Designing a minibinder against a bacterial thioredoxin domain-containing protein

A tyrosine projects from a helix in the middle of the chosen site on this bacterial thioredoxin domain-containing protein. Around it lie other tyrosines, a methionine-bearing loop and charged side chains. All structures and binding effects described here are computed predictions, and none has been measured.

Target sequence: MVRIDFFTKKDAEYSDYMRYIITNTLQEYGGEVTLNQIPENKATEEEISRYGIEVYPTIIVSGDNMDGFEKLEGMTRKADLINVMSMYDKK

Starting binder, 68 residues: DIEAEFIREAEKIAKDENITLEELREARNKLEKRFKKEFKNMSEENRKKIEFYVDVLAAIEDFRKAKQ

Predicted complex (target, then binder):
């Protein structure tokens, strides 16, 4: 199962734009995705350090039965998001 | 700069809270036609940025249709 951790910040220029893209993508993807939306004020120091969160918005894509993650920072095209999700979609 | 012009126009459309669904569709179609004409002459970096904004406008359009 694909996991998306979406780190946002109020007033970050692309956070709302990226939310539109994520929502649109999930409607098409076929329903095997967990989405966690994590505003800056709710992100733990451990999460920030673990993923190296430096820029907002940031998307962390991972899989339940897979090691590692992929980090997508800032402006992320729908095609790039889908491609990364497919890397973590266990078949 | 043609790429900067595309990006600026797309941001204006995306930020327009008063735009109608029909106006949004028309503006997006116009930008996509211009993008197709200029695509081969753009850097990969600029293509990615323009595609991001096209994706944003398409997603906003779908969101607004679902609310009707």
């Amino acid at each position: 199962m694909v996991r998306i951790d979406f780190f946002t910040k109020k007033d970050a220029e692309y956070s709302d734009y990226m939310r539109y893209i994520i929502t649109n993508t999930l409607q098409e993807y076929g329903g095997e995705v967990t989405l966690n939306q994590i505003p800056e004020n709710k992100a733990t120091e451990e999460e920030i350090s673990r993923y190296g969160i430096e820029v907002y918005p940031t998307i962390i894509v991972s899989g339940d039965n897979m090691d590692g993650f992929e980090k997508l920072e800032g402006m992320t095209r729908k095609a790039d998001l889908i491609n990364v999700m497919s890397m973590y979609d266990k078949k | 700069d043609i790429e900067a012009e595309f990006i600026r126009e797309a941001e204006k459309i995306a930020k327009d809270e008063n735009i109608t669904l029909e106006e949004l569709r028309e503006a997006r179609n116009k930008l996509e036609k211009r993008f197709k004409k200029e695509f081969k002459n753009m850097s990969e970096e600029n293509r990615k940025k323009i595609e991001f904004y096209v994706d944003v406008l398409a997603a906003i359009e779908d969101f607004r249709k679902a609310k009707q």

The binder lays its third helix across the site, with its first helix alongside. Every mutation is in the binder, and each mutant is compared with the parent, the best design up to that point.

1. What do Lys15Gln, Phe52Arg and Ile60Val do together? Prediction: the effect is strongly negative, and no reliable binding position emerges. The parent's Phe52 nestles among target Tyr14, Tyr17, Ile21, Met75 and Thr76, a largely nonpolar patch that probably suits arginine poorly. The other mutations, near target Tyr17 and Tyr20, may contribute.

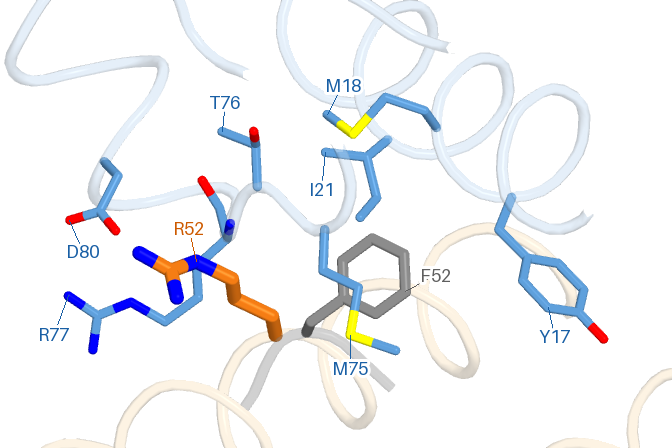
Phe52Arg, overlaid on the parent's pose near target Tyr17, Ile21 and Met75, with the old side chain gray, the new one orange and target residues blue. Throughout, dashed lines are the polar contacts of just the one model drawn; some don't hold up in repeat predictions, and the text doesn't count them.

2. How does a mutant with Asn29Lys and Asp62Ser fare? Prediction: the modelled interface improves, and this becomes the parent. Asp62 hydrogen-bonds to target Asn24, whereas the smaller, neutral serine only grazes target Asn24 and Gln27. Position 29, in the second helix, makes no lasting contact, so the contacts leave the gain unexplained.

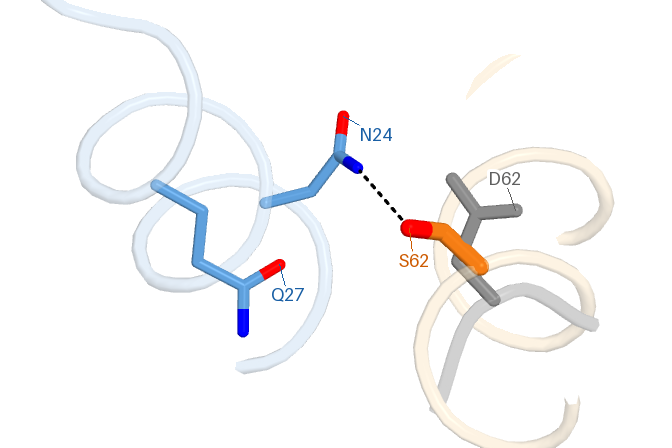
Asp62Ser beside target Asn24 and Gln27.

3. What follows from Lys49Phe, Ala59Gln and Ile60Phe? Prediction: the interface deteriorates sharply, with no dependable docking. In the parent, Lys49 rests against target Met75, Ala59 against target Tyr20 and Asn24, and Ile60 against target Tyr20. Bulkier side chains may crowd these close contacts.

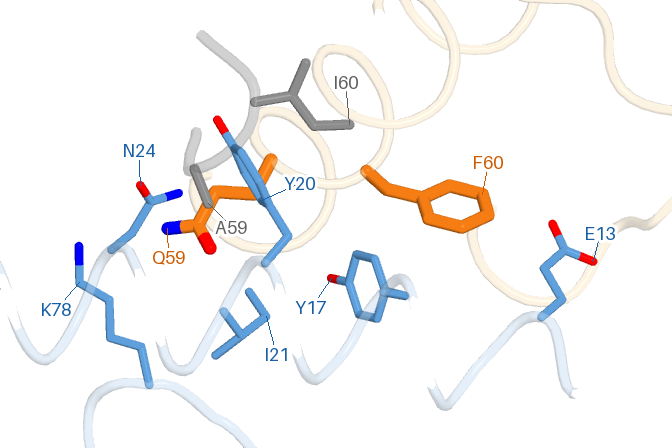
Ala59Gln and Ile60Phe near target Tyr17, Tyr20 and Asn24.

4. What is the effect of Tyr53Val, Ala59Thr and Ser62Gln? Prediction: it is strongly negative, leaving the binder's placement uncertain. Valine removes the ring that meets target Tyr17, while threonine and glutamine add bulk near target Asn24. Either lost packing or crowding could be responsible.

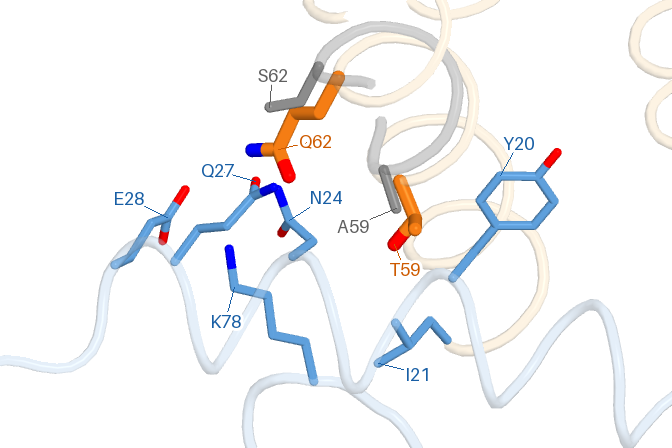
Ala59Thr and Ser62Gln, overlaid on the parent's pose near target Tyr20, Asn24 and Gln27.

5. Where do Glu11Asp, Lys48Ala and Lys49Gly lead? Prediction: the modelled interface deteriorates badly, and no trustworthy complex forms. Aspartate retains the negative charge that the parent holds near target Glu13. Alanine and glycine remove the long chains lying against target Arg77 and Met75, and glycine may also loosen the helix.

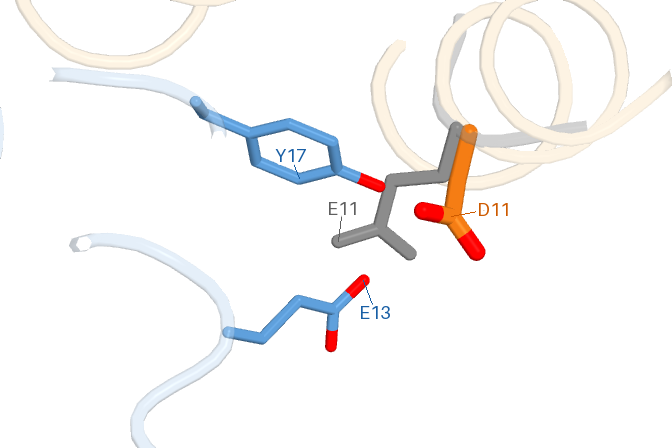
Glu11Asp, overlaid on the parent's pose near target Glu13 and Tyr17.

6. What happens with Ile7Ala, Glu11Arg and Tyr53Phe? Prediction: the effect is positive, and all three carry forward. Arg11 replaces a like-charge pairing with a salt bridge to target Glu13 and also leans on target Tyr17. Phe53, lacking tyrosine's hydroxyl, keeps target Tyr17 and adds target Tyr14 and Met75. Both changes plausibly help, while position 7 stays clear of the target.

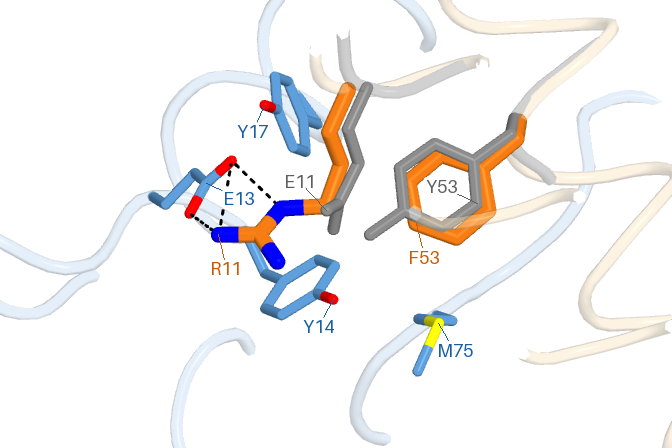
Tyr53Phe and Glu11Arg with target Glu13, Tyr14, Tyr17 and Met75.

7. How do Phe52Met and Phe53Leu affect the design? Prediction: the interface deteriorates severely and has no reliable arrangement. The parent's neighbouring rings sit among target Tyr14, Tyr17 and Met75. Both replacements are hydrophobic, which suggests that flat aromatic shape matters in at least one of these positions.

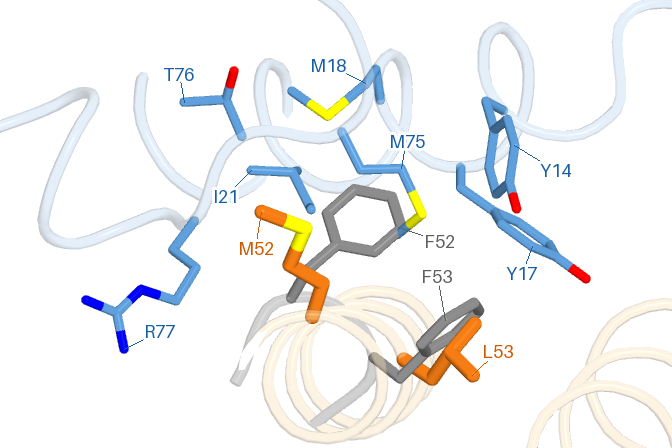
Phe52Met and Phe53Leu near target Tyr14, Tyr17, Ile21 and Met75.

8. What comes of Ala14Ser with Ala59Glu? Prediction: the effect is strongly negative, with docking unresolved. Binder Ala14 only brushes target Tyr17, but Ala59 lies directly against target Tyr20 and Asn24. Forcing a longer, charged side chain into that space seems the likelier problem.

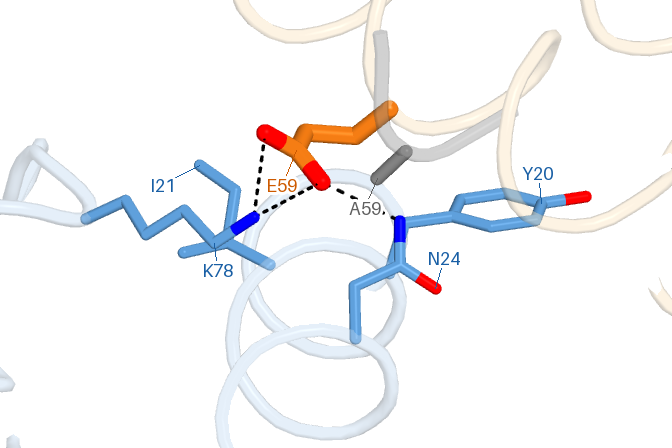
Ala59Glu near target Tyr20, Ile21 and Asn24.

9. How does the binder respond to Lys15Glu, Lys48Val and Lys49Leu? Prediction: the modelled interface deteriorates. Position 15 trades a salt bridge with target Glu13 for a hydrogen bond to target Tyr17. Val48 and Leu49 still touch target Arg77 and Met75, but Phe52 loses target Thr76 and Phe53 loses target Met75. These losses may outweigh relief of the repulsion between Lys48 and target Arg77.

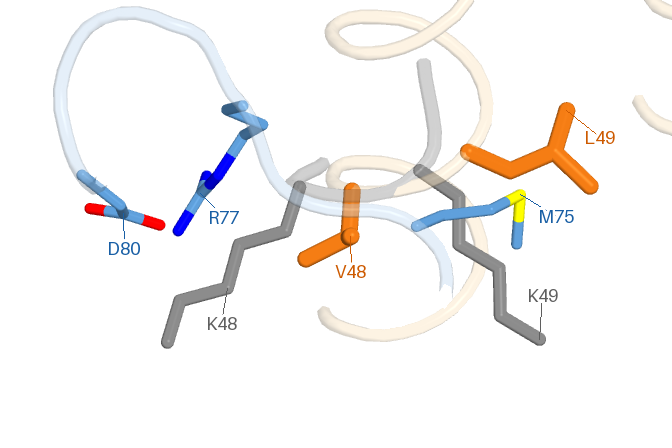
Lys48Val and Lys49Leu beside target Met75 and Arg77.

10. What do Glu17Pro, Ala58Ser and Phe63Tyr bring? Prediction: the interface improves, making this mutant the parent. Tyr63 settles against target Tyr20, which Phe63 does not consistently reach in the preceding design. That aromatic contact may help, although the binder's Pro17, in a loop, and Ser58 could act without touching the target.

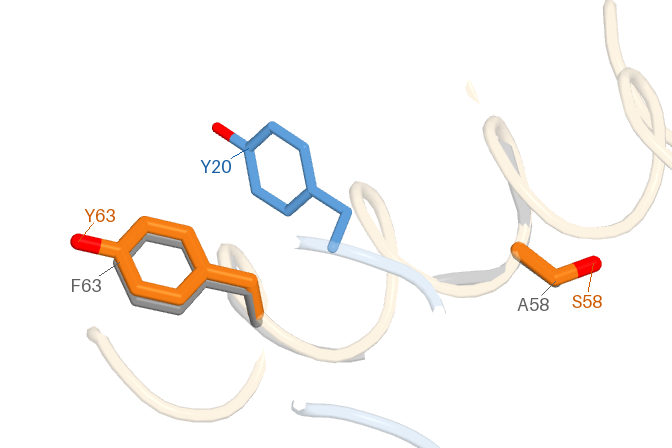
Phe63Tyr and Ala58Ser with target Tyr20.

11. What results from Lys15Glu, Lys49Arg and Ala59Phe? Prediction: a large negative effect, with no credible bound position. Glutamate puts a like charge where Lys15 pairs with target Glu13, and phenylalanine needs far more room than alanine beside target Tyr20 and Asn24. Arginine keeps the charge near target Met75 but changes the shape.

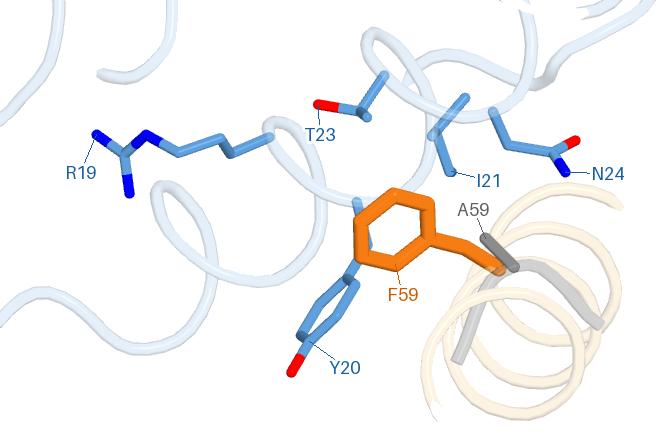
Ala59Phe, overlaid on the parent's pose near target Tyr20, Ile21 and Asn24.

12. How do Ala7Ile, Lys48Glu and Phe52Met play out? Prediction: the modelled interface deteriorates greatly. Glu48 gains a salt bridge to target Arg77, but Met52 touches only the target's Met75 to Arg77 loop, giving up the ring's contacts with target Tyr17 and Ile21. Arg11 also loses target Tyr17, and Lys49 and Phe53 lose target Met75. Ile7 makes no contact. The new charge pair apparently cannot repay the lost packing.

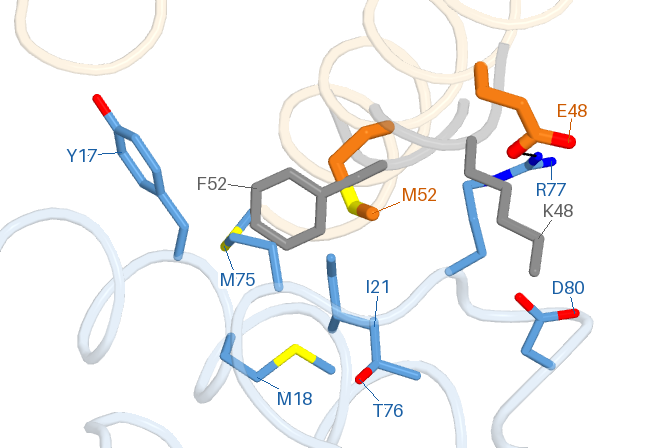
Phe52Met and Lys48Glu with target Tyr17, Ile21, Met75 and Arg77.

13. What about Asp1Ser, Arg34Lys and Arg47Gln? Prediction: the effect is positive, and the mutant takes over as parent. These positions, at the chain's start and in the second and third helices, have no persistent target contact before or after. The contacts do not account for the gain.

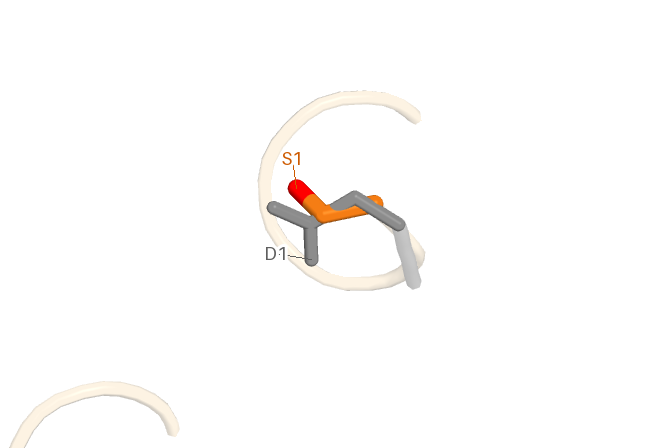
Asp1Ser, with no target residue close enough to draw.

14. What changes with Arg11Tyr, Lys48Phe and Ala59Ile? Prediction: the interface deteriorates markedly. Tyr11 keeps target Tyr17, Phe48 adds target Met75 and Ile59 adds target Ile21. However, the salt bridges from positions 11 and 15 to target Glu13 vanish, and Phe53 loses target Met75. Extra hydrophobic contact seems a poor exchange for these.

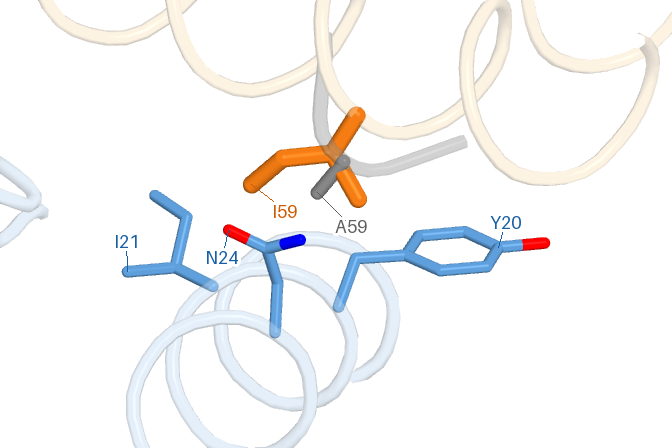
Ala59Ile against target Tyr20, Ile21 and Asn24.

15. What do Leu31Ile, Lys37Gly and Asn46Asp do? Prediction: the effect is essentially neutral, and the parent stays. The first two lie in the second helix and the other in the third. None engages the target in either design, consistent with the unchanged outcome.

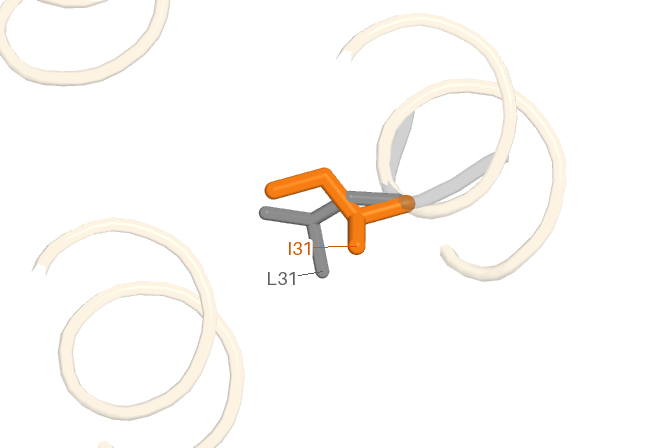
Leu31Ile, with no target residue near enough to show.

16. How does the combination of Arg11Phe, Lys15Gln and Asn18Lys fare? Prediction: the effect is strongly negative. Phe11 still meets target Tyr17, but neither it nor Gln15 can form a salt bridge with target Glu13, the likely cost. Binder Lys18, in a loop, makes no contact. Asp55 gains a salt bridge to target Arg77, while Lys48 loses touch with that residue.

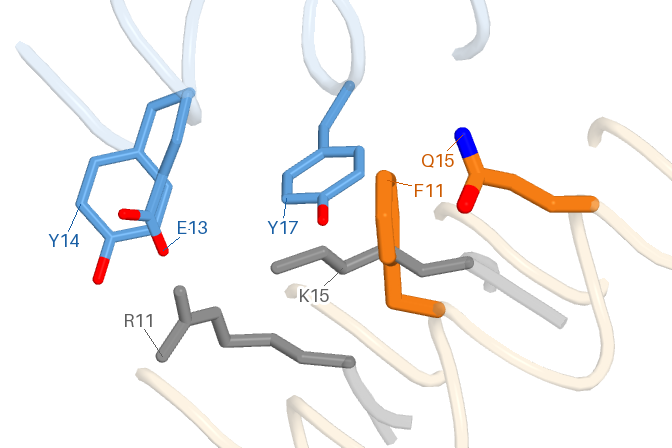
Arg11Phe and Lys15Gln near target Glu13, Tyr14 and Tyr17.

17. What follows from Glu51Ser, Ala59Val and Ile60Phe? Prediction: the modelled interface deteriorates steeply. Position 51 exchanges its salt bridge with target Arg77 for a backbone hydrogen bond. Val59 adds target Ile21 and Phe60 adds target Tyr17, yet binder Ala14 loses target Tyr17. The added bulk may shift the binder, compounding the lost charge pair.

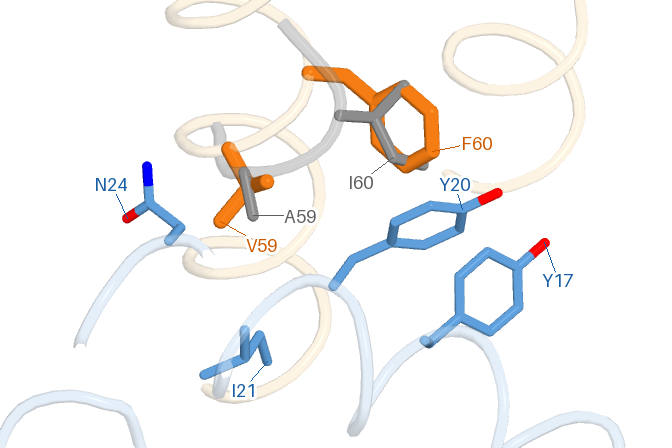
Ala59Val and Ile60Phe with target Tyr17, Tyr20, Ile21 and Asn24.

18. What is the outcome of Phe53Tyr, Val56Ile and Ile60Phe? Prediction: a strongly negative effect, without a dependable complex. Tyrosine restores the hydroxyl near target Tyr14, Tyr17 and Met75. Since earlier parents dock with Tyr53, crowding is a plausible cause, as Val56 already meets target Tyr17 and Ile21, and Ile60 meets target Tyr20.

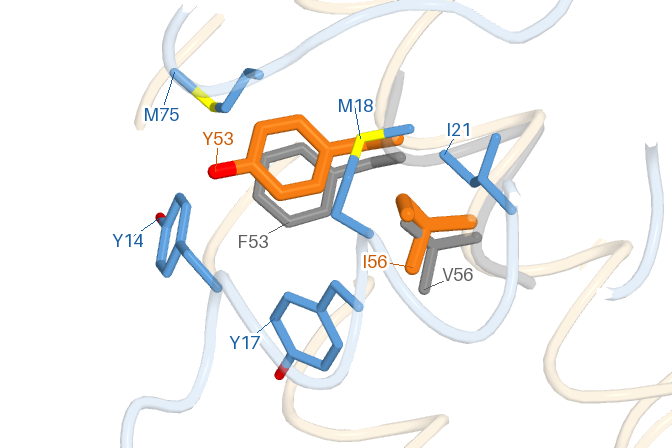
Val56Ile and Phe53Tyr, overlaid on the parent's pose near target Tyr14, Tyr17 and Ile21.

19. What happens with Lys48Glu, Phe53Arg and Val56Ala? Prediction: the interface deteriorates drastically, and the binder finds no convincing position. Glutamate could pair with target Arg77, but arginine brings charge into the patch of target Tyr14, Tyr17 and Met75. Alanine probably leaves a gap where Val56 meets target Tyr17 and Ile21.

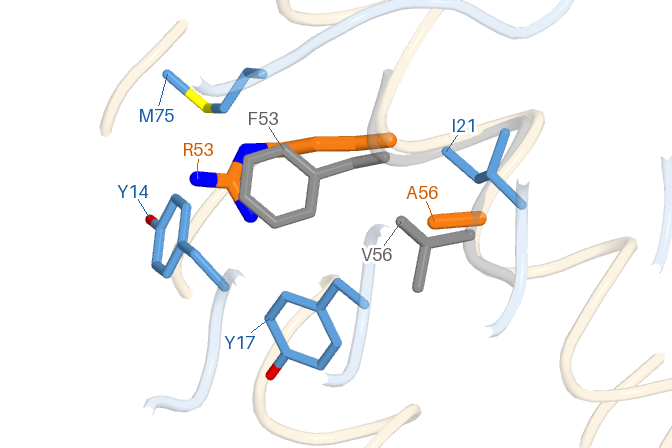
Phe53Arg and Val56Ala, overlaid on the parent's pose near target Tyr14, Tyr17, Ile21 and Met75.

The best design overall is mutant 13, which also carries the mutations of mutants 2, 6 and 10. Its interface is modelled with confidence and is predicted to be far better than the starting one.

Final sequence: SIEAEFAREARKIAKDPNITLEELREARKKLEKKFKKEFKNMSEENQKKIEFFVDVLSAIESYRKAKQ

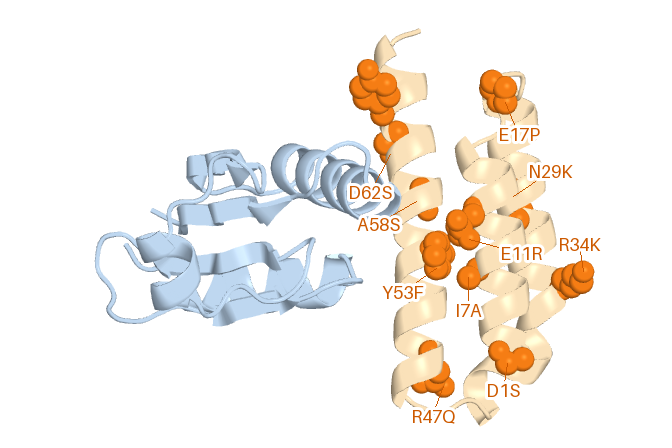
The final complex, with the target pale blue, the binder pale orange and side chains that differ from the start as orange spheres.

What does this target want? Mutations always come in groups here, so individual preferences are inferences. The predictions favor a hydrophobic centre, with binder Phe52, Phe53 and Val56 gathered around target Tyr17 and reaching target Tyr14, Ile21 and Met75. Along target Tyr20 they favor a small Ala59, flanked by Ile60 and an aromatic Tyr63.

At the edges, they favor positive Arg11 and Lys15 facing target Glu13, negative Glu51 facing target Arg77, and the long chains of Lys48 and Lys49 against the target's loop. Asp55 hydrogen-bonds to the backbone of target Lys78, and in the final model Ser62 does so to target Asn24.

The predictions argue against replacing the central rings with charged or aliphatic side chains, enlarging position 59, resizing positions 56 and 60, or giving up the salt bridges to target Glu13, even when the change creates new contacts elsewhere.